# Antibody Fv designs against a bacterial thioredoxin family protein

Target, a thioredoxin family protein: MEITIFGTGCAKCETLARNAGQAAAELGIDYTLIKVSDMQEIVSRGVMMTPAMAVDGKIMVMGRVPTVDGICDLIRKATAK

Starting Fv, numbered sequentially along each chain: VH: QVQLVQSGGGVVQPGRSLKLSCLASGYNFDQHAMNWVKQRPGRGLEWIGRIIAVSGTTHYNQDFKDRFTISRDKSKNTLYLQMNSLRPEDTAVYYCARLLLEVLSDWGQGTLVTVSS VL: DIQMTQSPSTLSASVGDRVTITCKASENVEHYVSWYQQKPGKAPKLLIYGADDLKTGVPSRFSGSGSGTDFTLTISSLQPDDFATYYCGQTYSKPYTFGQGTKVEVK

Here is the predicted structure of the unmutated complex.
């Protein structure tokens, strides 16, 4: 599973990355964490607000930092059959 | 290949303490939840709890939280179960298991604990 | 807590039989159900995850089905190696819970 964190290196971006890693670990999902800080790439991916998170290329949240439990729910939705 | 190698069991008297170990290899220990499961002789499986290796966050089955403590040492890739105030009903095989894809996919060989008066 | 109720408790069968074991959850667990095989003196072995996904290396005679509250493990043609105890388990919510087990024994 690929988790992408979009943001320019702010404190919220770091918190989102940490919470995403914790959530993936709670679900037992092997993951690669990718950070995207280039503004052209952020905009080209359709990210309108930072921080944002994508799971396997699908944007799951923008402009907020969910709790660990909230991210678990988002990951479950993104990986649903 | 994933391996979970267990140790630390034995025969103990009621009221004593025992610490079980589970050595993990073949995967990124930090990225997973590790679990303990109890099986009494001739009985089914009972989840004790888990620990998230990266954060140390624990979750317990209510039935065990007062006497059992789960911990880990990330530098040794080792999971622990501290069992206190042992009772005869704690006589069981104890398994460690890795959570993968929201399932207990990899299991240790089991450790027998016998509590006899 | 989510209770998993497994039936039957014991099943007598012959090699070649089609075997069906059921598991009912007391609440909706979506597809977060797994099936395990256990032989005496051994750890449980994962067979099926996500209700219907076969773990790599598990023979194709094993299959799983169901979602929500009703789940089934099927062995299409029982082999000598399949005499064992089978458990369902849910990882939808904590505490994780298991069925009481089904012993499949020789007729």
């Amino acid at each position: 599973m690929e988790i992408t964190i979009f943001g320019t290196g702010c404190a919220k971006c770091e918190t989102l990355a940490r919470n995403a890693g914790q959530a993936a670990a709670e679900l037992g999902i092997d993951y690669t964490l990718i950070k995207v800080s280039d503004m052209q790439e952020i905009v080209s991916r359709g990210v309108m607000m930072t921080p944002a998170m994508a799971v396997d290329g699908k944007i799951m949240v923008m402009g907020r930092v969910p709790t660990v439990d909230g991210i678990c729910d988002l990951i479950r939705k993104a990986t649903a059959k | 290949q994933v391996q979970l190698v267990q140790s630390g069991g034995g025969v103990v008297q009621p009221g004593r303490s025992l610490k079980l170990s589970c050595l993990a290899s073949g995967y990124n220990f930090d990225q997973h939840a590790m679990n303990w499961v109890k099986q009494r002789p001739g009985r089914g499986l009972e989840w004790i709890g888990r620990i998230i290796a990266v954060s140390g966050t624990t979750h317990y089955n209510q039935d065990f939280k007062d006497r059992f403590t789960i911990s880990r040492d990330k530098s040794k890739n080792t999971l622990y179960l501290q069992m206190n105030s042992l009772r005869p009903e704690d006589t069981a095989v104890y398994y460690c298991a890795r959570l993968l894809l929201e399932v207990l996919s990899d299991w240790g060989q089991g450790t027998l604990v016998t509590v006899s008066s | 807590d989510i209770q998993m109720t497994q039936s039957p408790s014991t099943l007598s069968a012959s090699v070649g039989d089609r075997v069906t074991i059921t598991c009912k959850a007391s609440e909706n667990v979506e597809h977060y159900v797994s099936w395990y095989q256990q032989k005496p003196g051994k750890a449980p072995k994962l067979l099926i995850y996500g209700a219907d996904d076969l773990k790599t290396g598990v023979p194709s005679r094993f299959s799983g089905s169901g979602s929500g509250t009703d789940f089934t493990l099927t062995i299409s043609s029982l082999q000598p190696d399949d005499f064992a105890t089978y458990y369902c388990g849910q990882t939808y919510s904590k505490p994780y819970t298991f069925g009481q087990g089904t012993k499949v024994e020789v007729k």

All structures and effects here are predictions, and no binding measurement lies behind them.

## The light-chain loops and CDR-H2

With light Gly50Trp, computed binding goes down. Neither the starting design nor this one has a dependable pose, so no contacts explain the response to a large ring in CDR-L2. The start remains the incumbent.

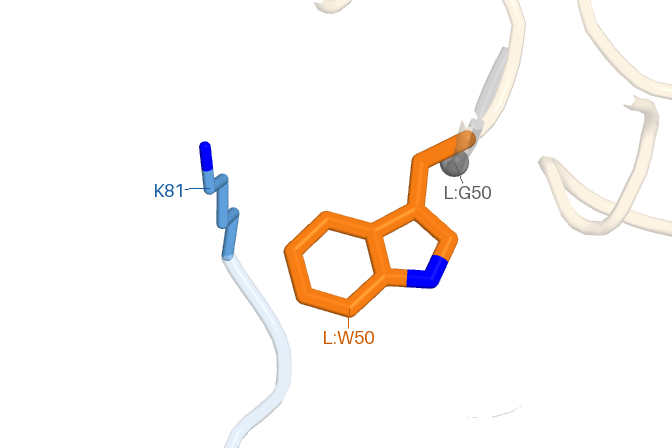
Light Gly50Trp near target Lys81, with the old side chain gray, the new one orange and the target blue. These views use one predicted model apiece and draw its polar contacts as dashes; some don't hold up in repeat predictions, and the text doesn't count them.

Heavy Ile52Val + light Tyr92Trp sends computed binding up and becomes the incumbent. A well-defined pose now appears, with heavy Val52 in CDR-H2 against target Glu26. Light Trp92 in CDR-L3 lies against target Arg76 and hydrogen-bonds to it through its own backbone. A broad aromatic face is a good partner for arginine, but neither substitution is tested alone.

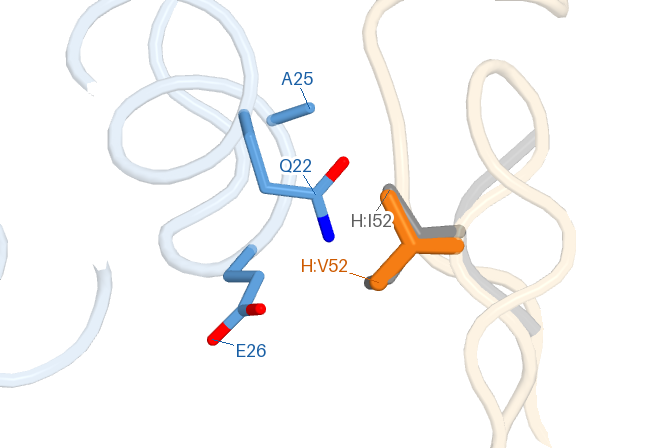
Heavy Ile52Val with target Gln22, Ala25 and Glu26.

Computed binding holds about level with heavy His59Arg + light His31Asn, and the incumbent stays. Heavy His59 only grazes target Glu26, while light His31 rests on target Lys81, and neither replacement keeps a stable contact. Hydrogen bonds from heavy Arg50 to the Glu26 backbone and from light Gly50 to Lys81 also disappear, so these contacts seem to contribute little.

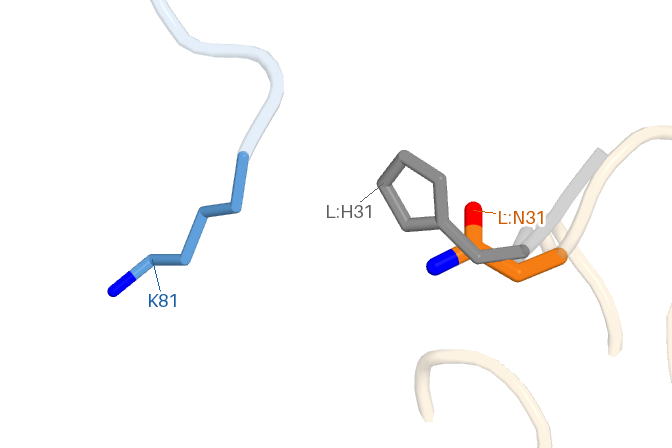
Light His31Asn beside target Lys81.

Light Tyr32Ser + light Gly50His takes computed binding sharply down, and the pose becomes uncertain. In the incumbent, light Tyr32 in CDR-L1 leans on target Arg76, and the light Gly50 backbone bonds to target Lys81. Serine may be too small to cover the arginine, or histidine may crowd a site suited to glycine.

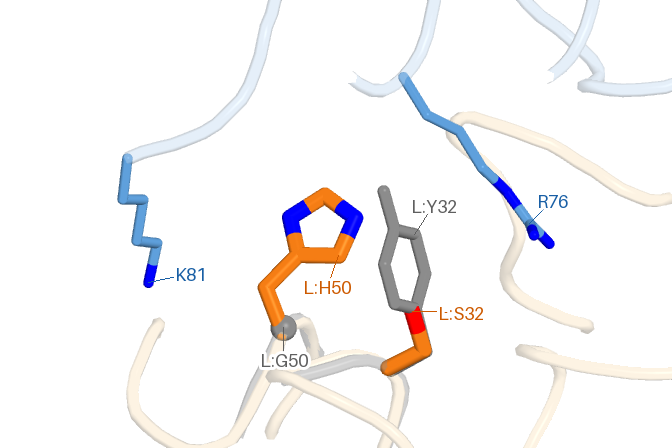
Light Gly50His + light Tyr32Ser with target Arg76 and Lys81.

## CDR-H3 and the surrounding loops

Under heavy Leu101Phe, computed binding goes down and no reliable pose remains. Heavy Leu101 in CDR-H3 makes a backbone-to-backbone hydrogen bond with Gly28, in a target loop. Phenylalanine has the same backbone, so its bulkier side chain may hinder the close approach that this bond needs.

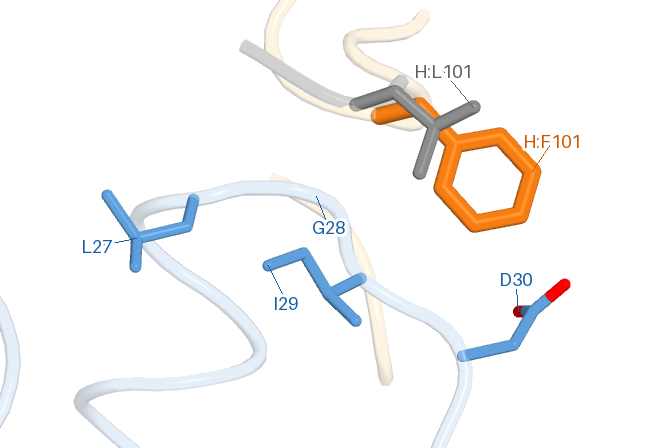
Heavy Leu101Phe with target Leu27, Gly28, Ile29 and Asp30.

Heavy Ala33Pro + heavy Leu100Thr + light Asp53Leu brings computed binding far down, leaving the placement unresolved. Heavy Ala33 in CDR-H1 pairs its backbone with that of target Ala25, and proline has no amide hydrogen to offer such a bond. Leucine cannot keep the salt bridge from light Asp53 to target Lys81, while heavy Leu100 only brushes target Gly28. Proline is a plausible cause, though it is not isolated.

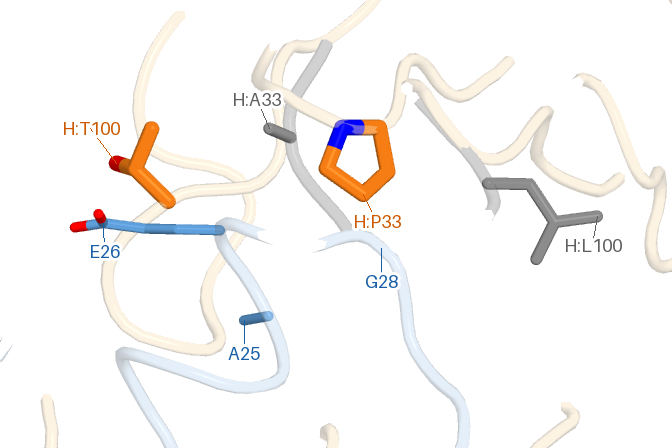
Heavy Ala33Pro + heavy Leu100Thr with target Ala25, Glu26 and Gly28.

Computed binding goes down with heavy Arg50Val + heavy Leu101Met, again without a trustworthy pose. Heavy Arg50 in CDR-H2 meets target Glu26 through packing, a salt bridge and a hydrogen bond to its backbone. Valine can make neither polar contact, and methionine puts a longer nonpolar chain by target Gly28. Either could be responsible.

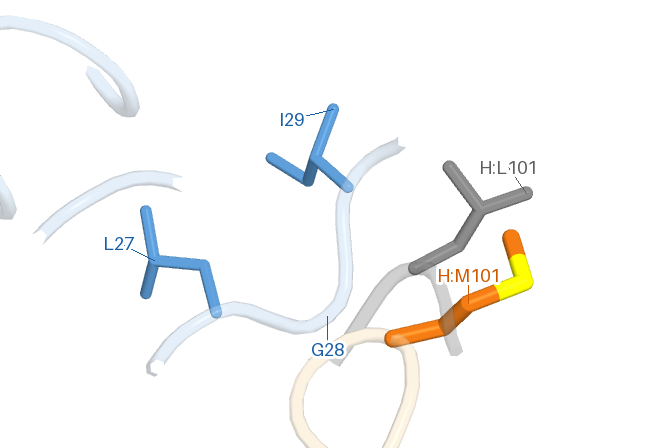
Heavy Leu101Met with target Leu27, Gly28 and Ile29.

For heavy Gln31Ile + heavy Ser55Gly + light Asp52Thr, computed binding goes down steeply and the pose is in doubt. In the incumbent, heavy Gln31 rests on target Tyr31, heavy Ser55 hydrogen-bonds to target Gln22, and light Asp52 forms a salt bridge with target Lys81. The design removes the hydroxyl and the charge while shortening heavy 31, and these effects cannot be separated.

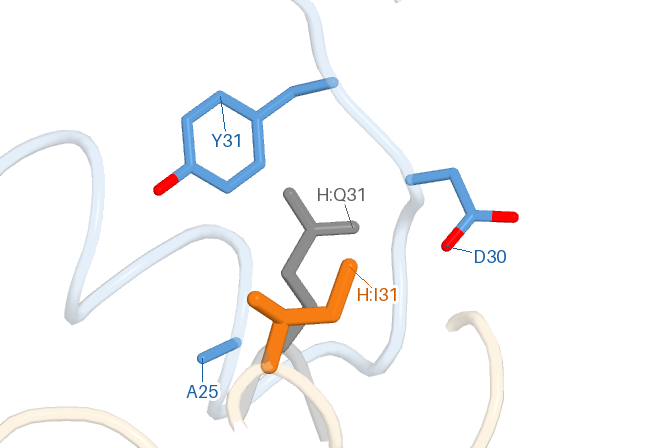
Heavy Gln31Ile, laid onto the earlier design's pose, with target Ala25, Asp30 and Tyr31.

Light Thr91Arg alone drives computed binding far down, with no settled pose. The backbone of light Thr91 in CDR-L3 hydrogen-bonds to target Arg76. A long, positive side chain here probably crowds the interface or repels that arginine.

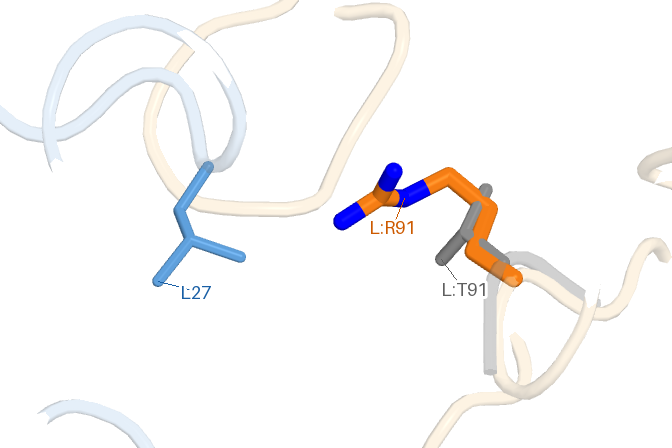
Light Thr91Arg, laid onto the earlier design's pose, near target Leu27.

With heavy Val52Lys + heavy Glu102Trp, computed binding goes down by a wide margin and the pose is no longer credible. Heavy Glu102 in CDR-H3 bonds backbone to backbone with target Leu27, packs against Leu27 and Arg76, and forms a salt bridge with Arg76. Tryptophan gives up that charge and adds bulk. Lysine could complement target Glu26, but may be too long for the space valine occupies.

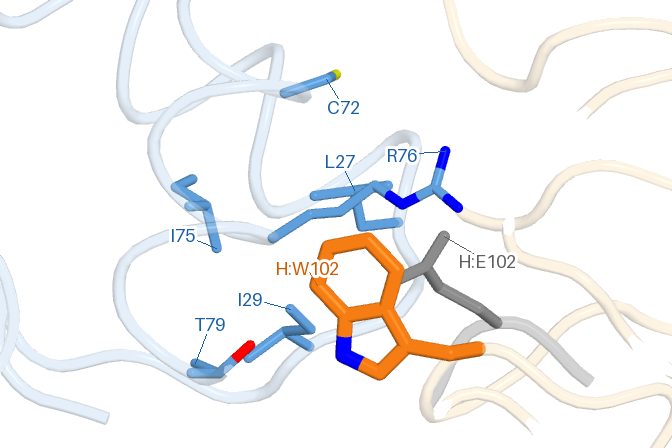
Heavy Glu102Trp with target Leu27, Ile29, Cys72, Ile75, Arg76 and Thr79.

## The heavy chain along target residues 25 to 31

Heavy Gln31Arg moves computed binding up and gives a new incumbent. Like glutamine, arginine lies against Tyr31 on a target strand, but it also hydrogen-bonds to that residue's backbone, probably thanks to its longer reach. Elsewhere, heavy Val52 gains contact with target Ala25, and heavy His32 loses a hydrogen bond to target Asp30.

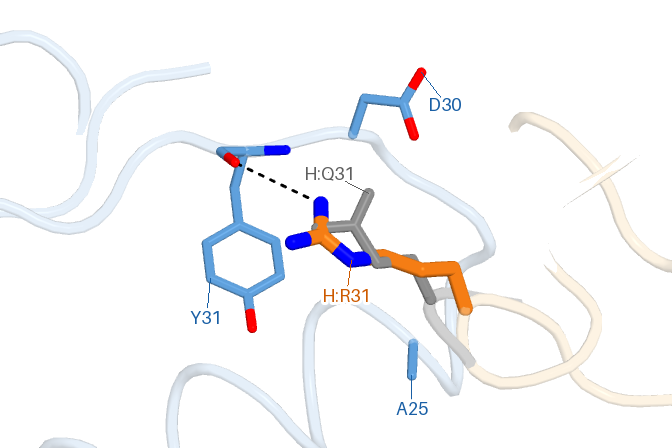
Heavy Gln31Arg with target Ala25, Asp30 and Tyr31.

Computed binding goes far down with heavy Glu102Tyr, and the pose cannot be trusted. This time the glutamate is replaced on its own. Tyrosine, like tryptophan, is bulky and cannot form the salt bridge to target Arg76, which suggests that the site needs glutamate's charge, its slimmer shape or both.

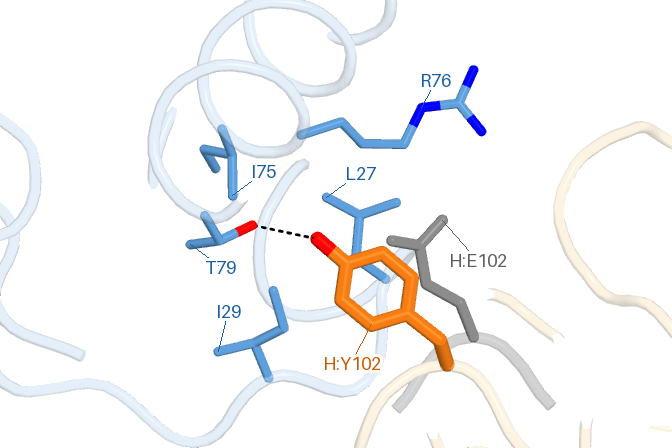
Heavy Glu102Tyr with target Leu27, Ile29, Ile75, Arg76 and Thr79.

On heavy Leu101Asn, computed binding goes up, and this design takes over as the incumbent. The backbone bond to target Gly28 is unchanged, so the contacts do not explain the gain. Together with the phenylalanine and methionine designs, it suggests that a compact polar side chain suits this spot better than a nonpolar one.

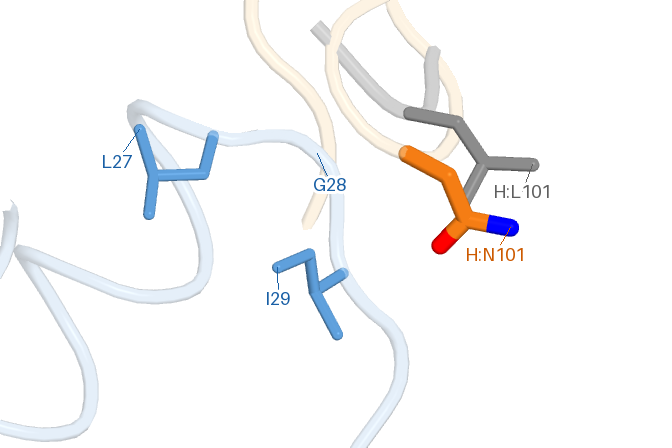
Heavy Leu101Asn with target Leu27, Gly28 and Ile29.

Heavy His32Tyr + heavy Arg50His + heavy Leu99Met pushes computed binding up, and all three carry forward. Heavy Tyr32 rests on target Gly28 and hydrogen-bonds to Asp30, as His32 does by this stage, but lacks its bond to the Gly28 backbone. Heavy His50 packs against target Glu26 in place of arginine's salt bridge and hydrogen bond. Heavy Met99 keeps leucine's contact with target Leu27.

New packing joins heavy Ala33 to target Glu26, heavy Val54 to target Gln22, and heavy Glu102 to target Ile29, although Glu102 stops packing on Arg76. A closer overall fit may outweigh the lost bonds, but no single substitution can take the credit.

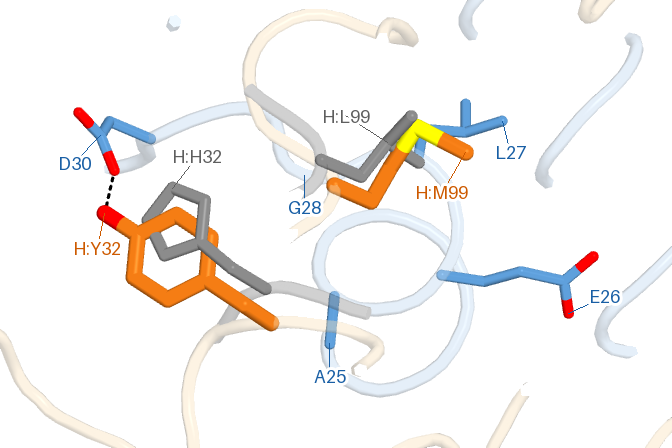
Heavy His32Tyr + heavy Leu99Met with target Ala25, Glu26, Leu27, Gly28 and Asp30.

Heavy Leu100His leaves computed binding essentially unchanged, so the incumbent stands. Leucine only skims target Leu27, Gly28 and Asp30, whereas histidine hydrogen-bonds to Asp30. Heavy Val52 loses contact with target Ala25 and heavy Val54 with target Gln22, which may cancel the benefit.

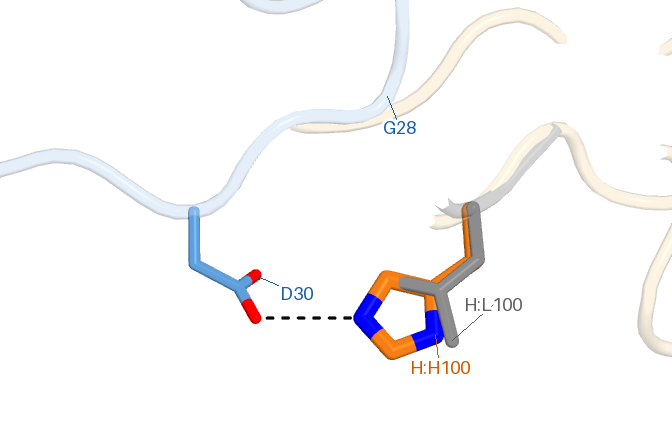
Heavy Leu100His with target Gly28 and Asp30.

## The whole interface

The best design carries heavy Gln31Arg + His32Tyr + Arg50His + Ile52Val + Leu99Met + Leu101Asn and light Tyr92Trp. Its computed binding is far above that of the start, and its interface is predicted with confidence.

Final Fv: VH: QVQLVQSGGGVVQPGRSLKLSCLASGYNFDRYAMNWVKQRPGRGLEWIGHIVAVSGTTHYNQDFKDRFTISRDKSKNTLYLQMNSLRPEDTAVYYCARMLNEVLSDWGQGTLVTVSS VL: DIQMTQSPSTLSASVGDRVTITCKASENVEHYVSWYQQKPGKAPKLLIYGADDLKTGVPSRFSGSGSGTDFTLTISSLQPDDFATYYCGQTWSKPYTFGQGTKVEVK

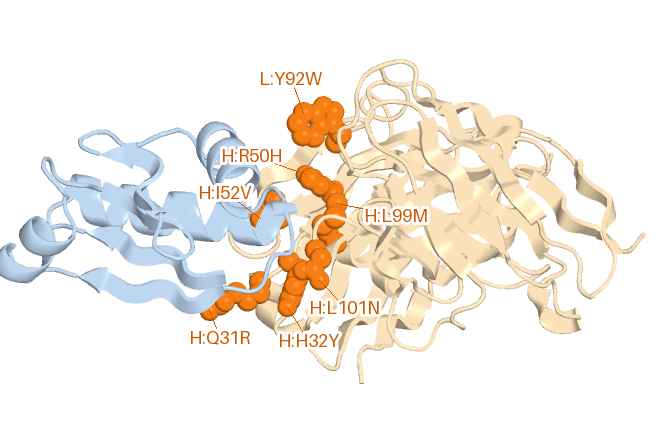
The final complex, with the target pale blue, the binder pale orange and side chains that differ from the start as orange spheres.

The predictions favor a binder that follows the target backbone from helix through loop to strand. Heavy Ala33, Glu102 and Asn101 pair their backbones with target Ala25, Leu27 and Gly28, and the long side chain of heavy Arg31 reaches the backbone of target Tyr31. Heavy 101 does best compact and polar. Around these bonds, heavy Val52 and His50 pack on target Glu26, which forms a salt bridge with light Lys94. Heavy Met99 covers target Leu27, and heavy Tyr32 bonds to target Asp30.

At target Arg76, the predictions favor an acid at heavy 102, aromatic rings at light 32 and 92, and threonine over arginine at light 91. They disfavor aromatic bulk at heavy 101 and 102 and, less certainly, proline at heavy 33 and large side chains at light 50.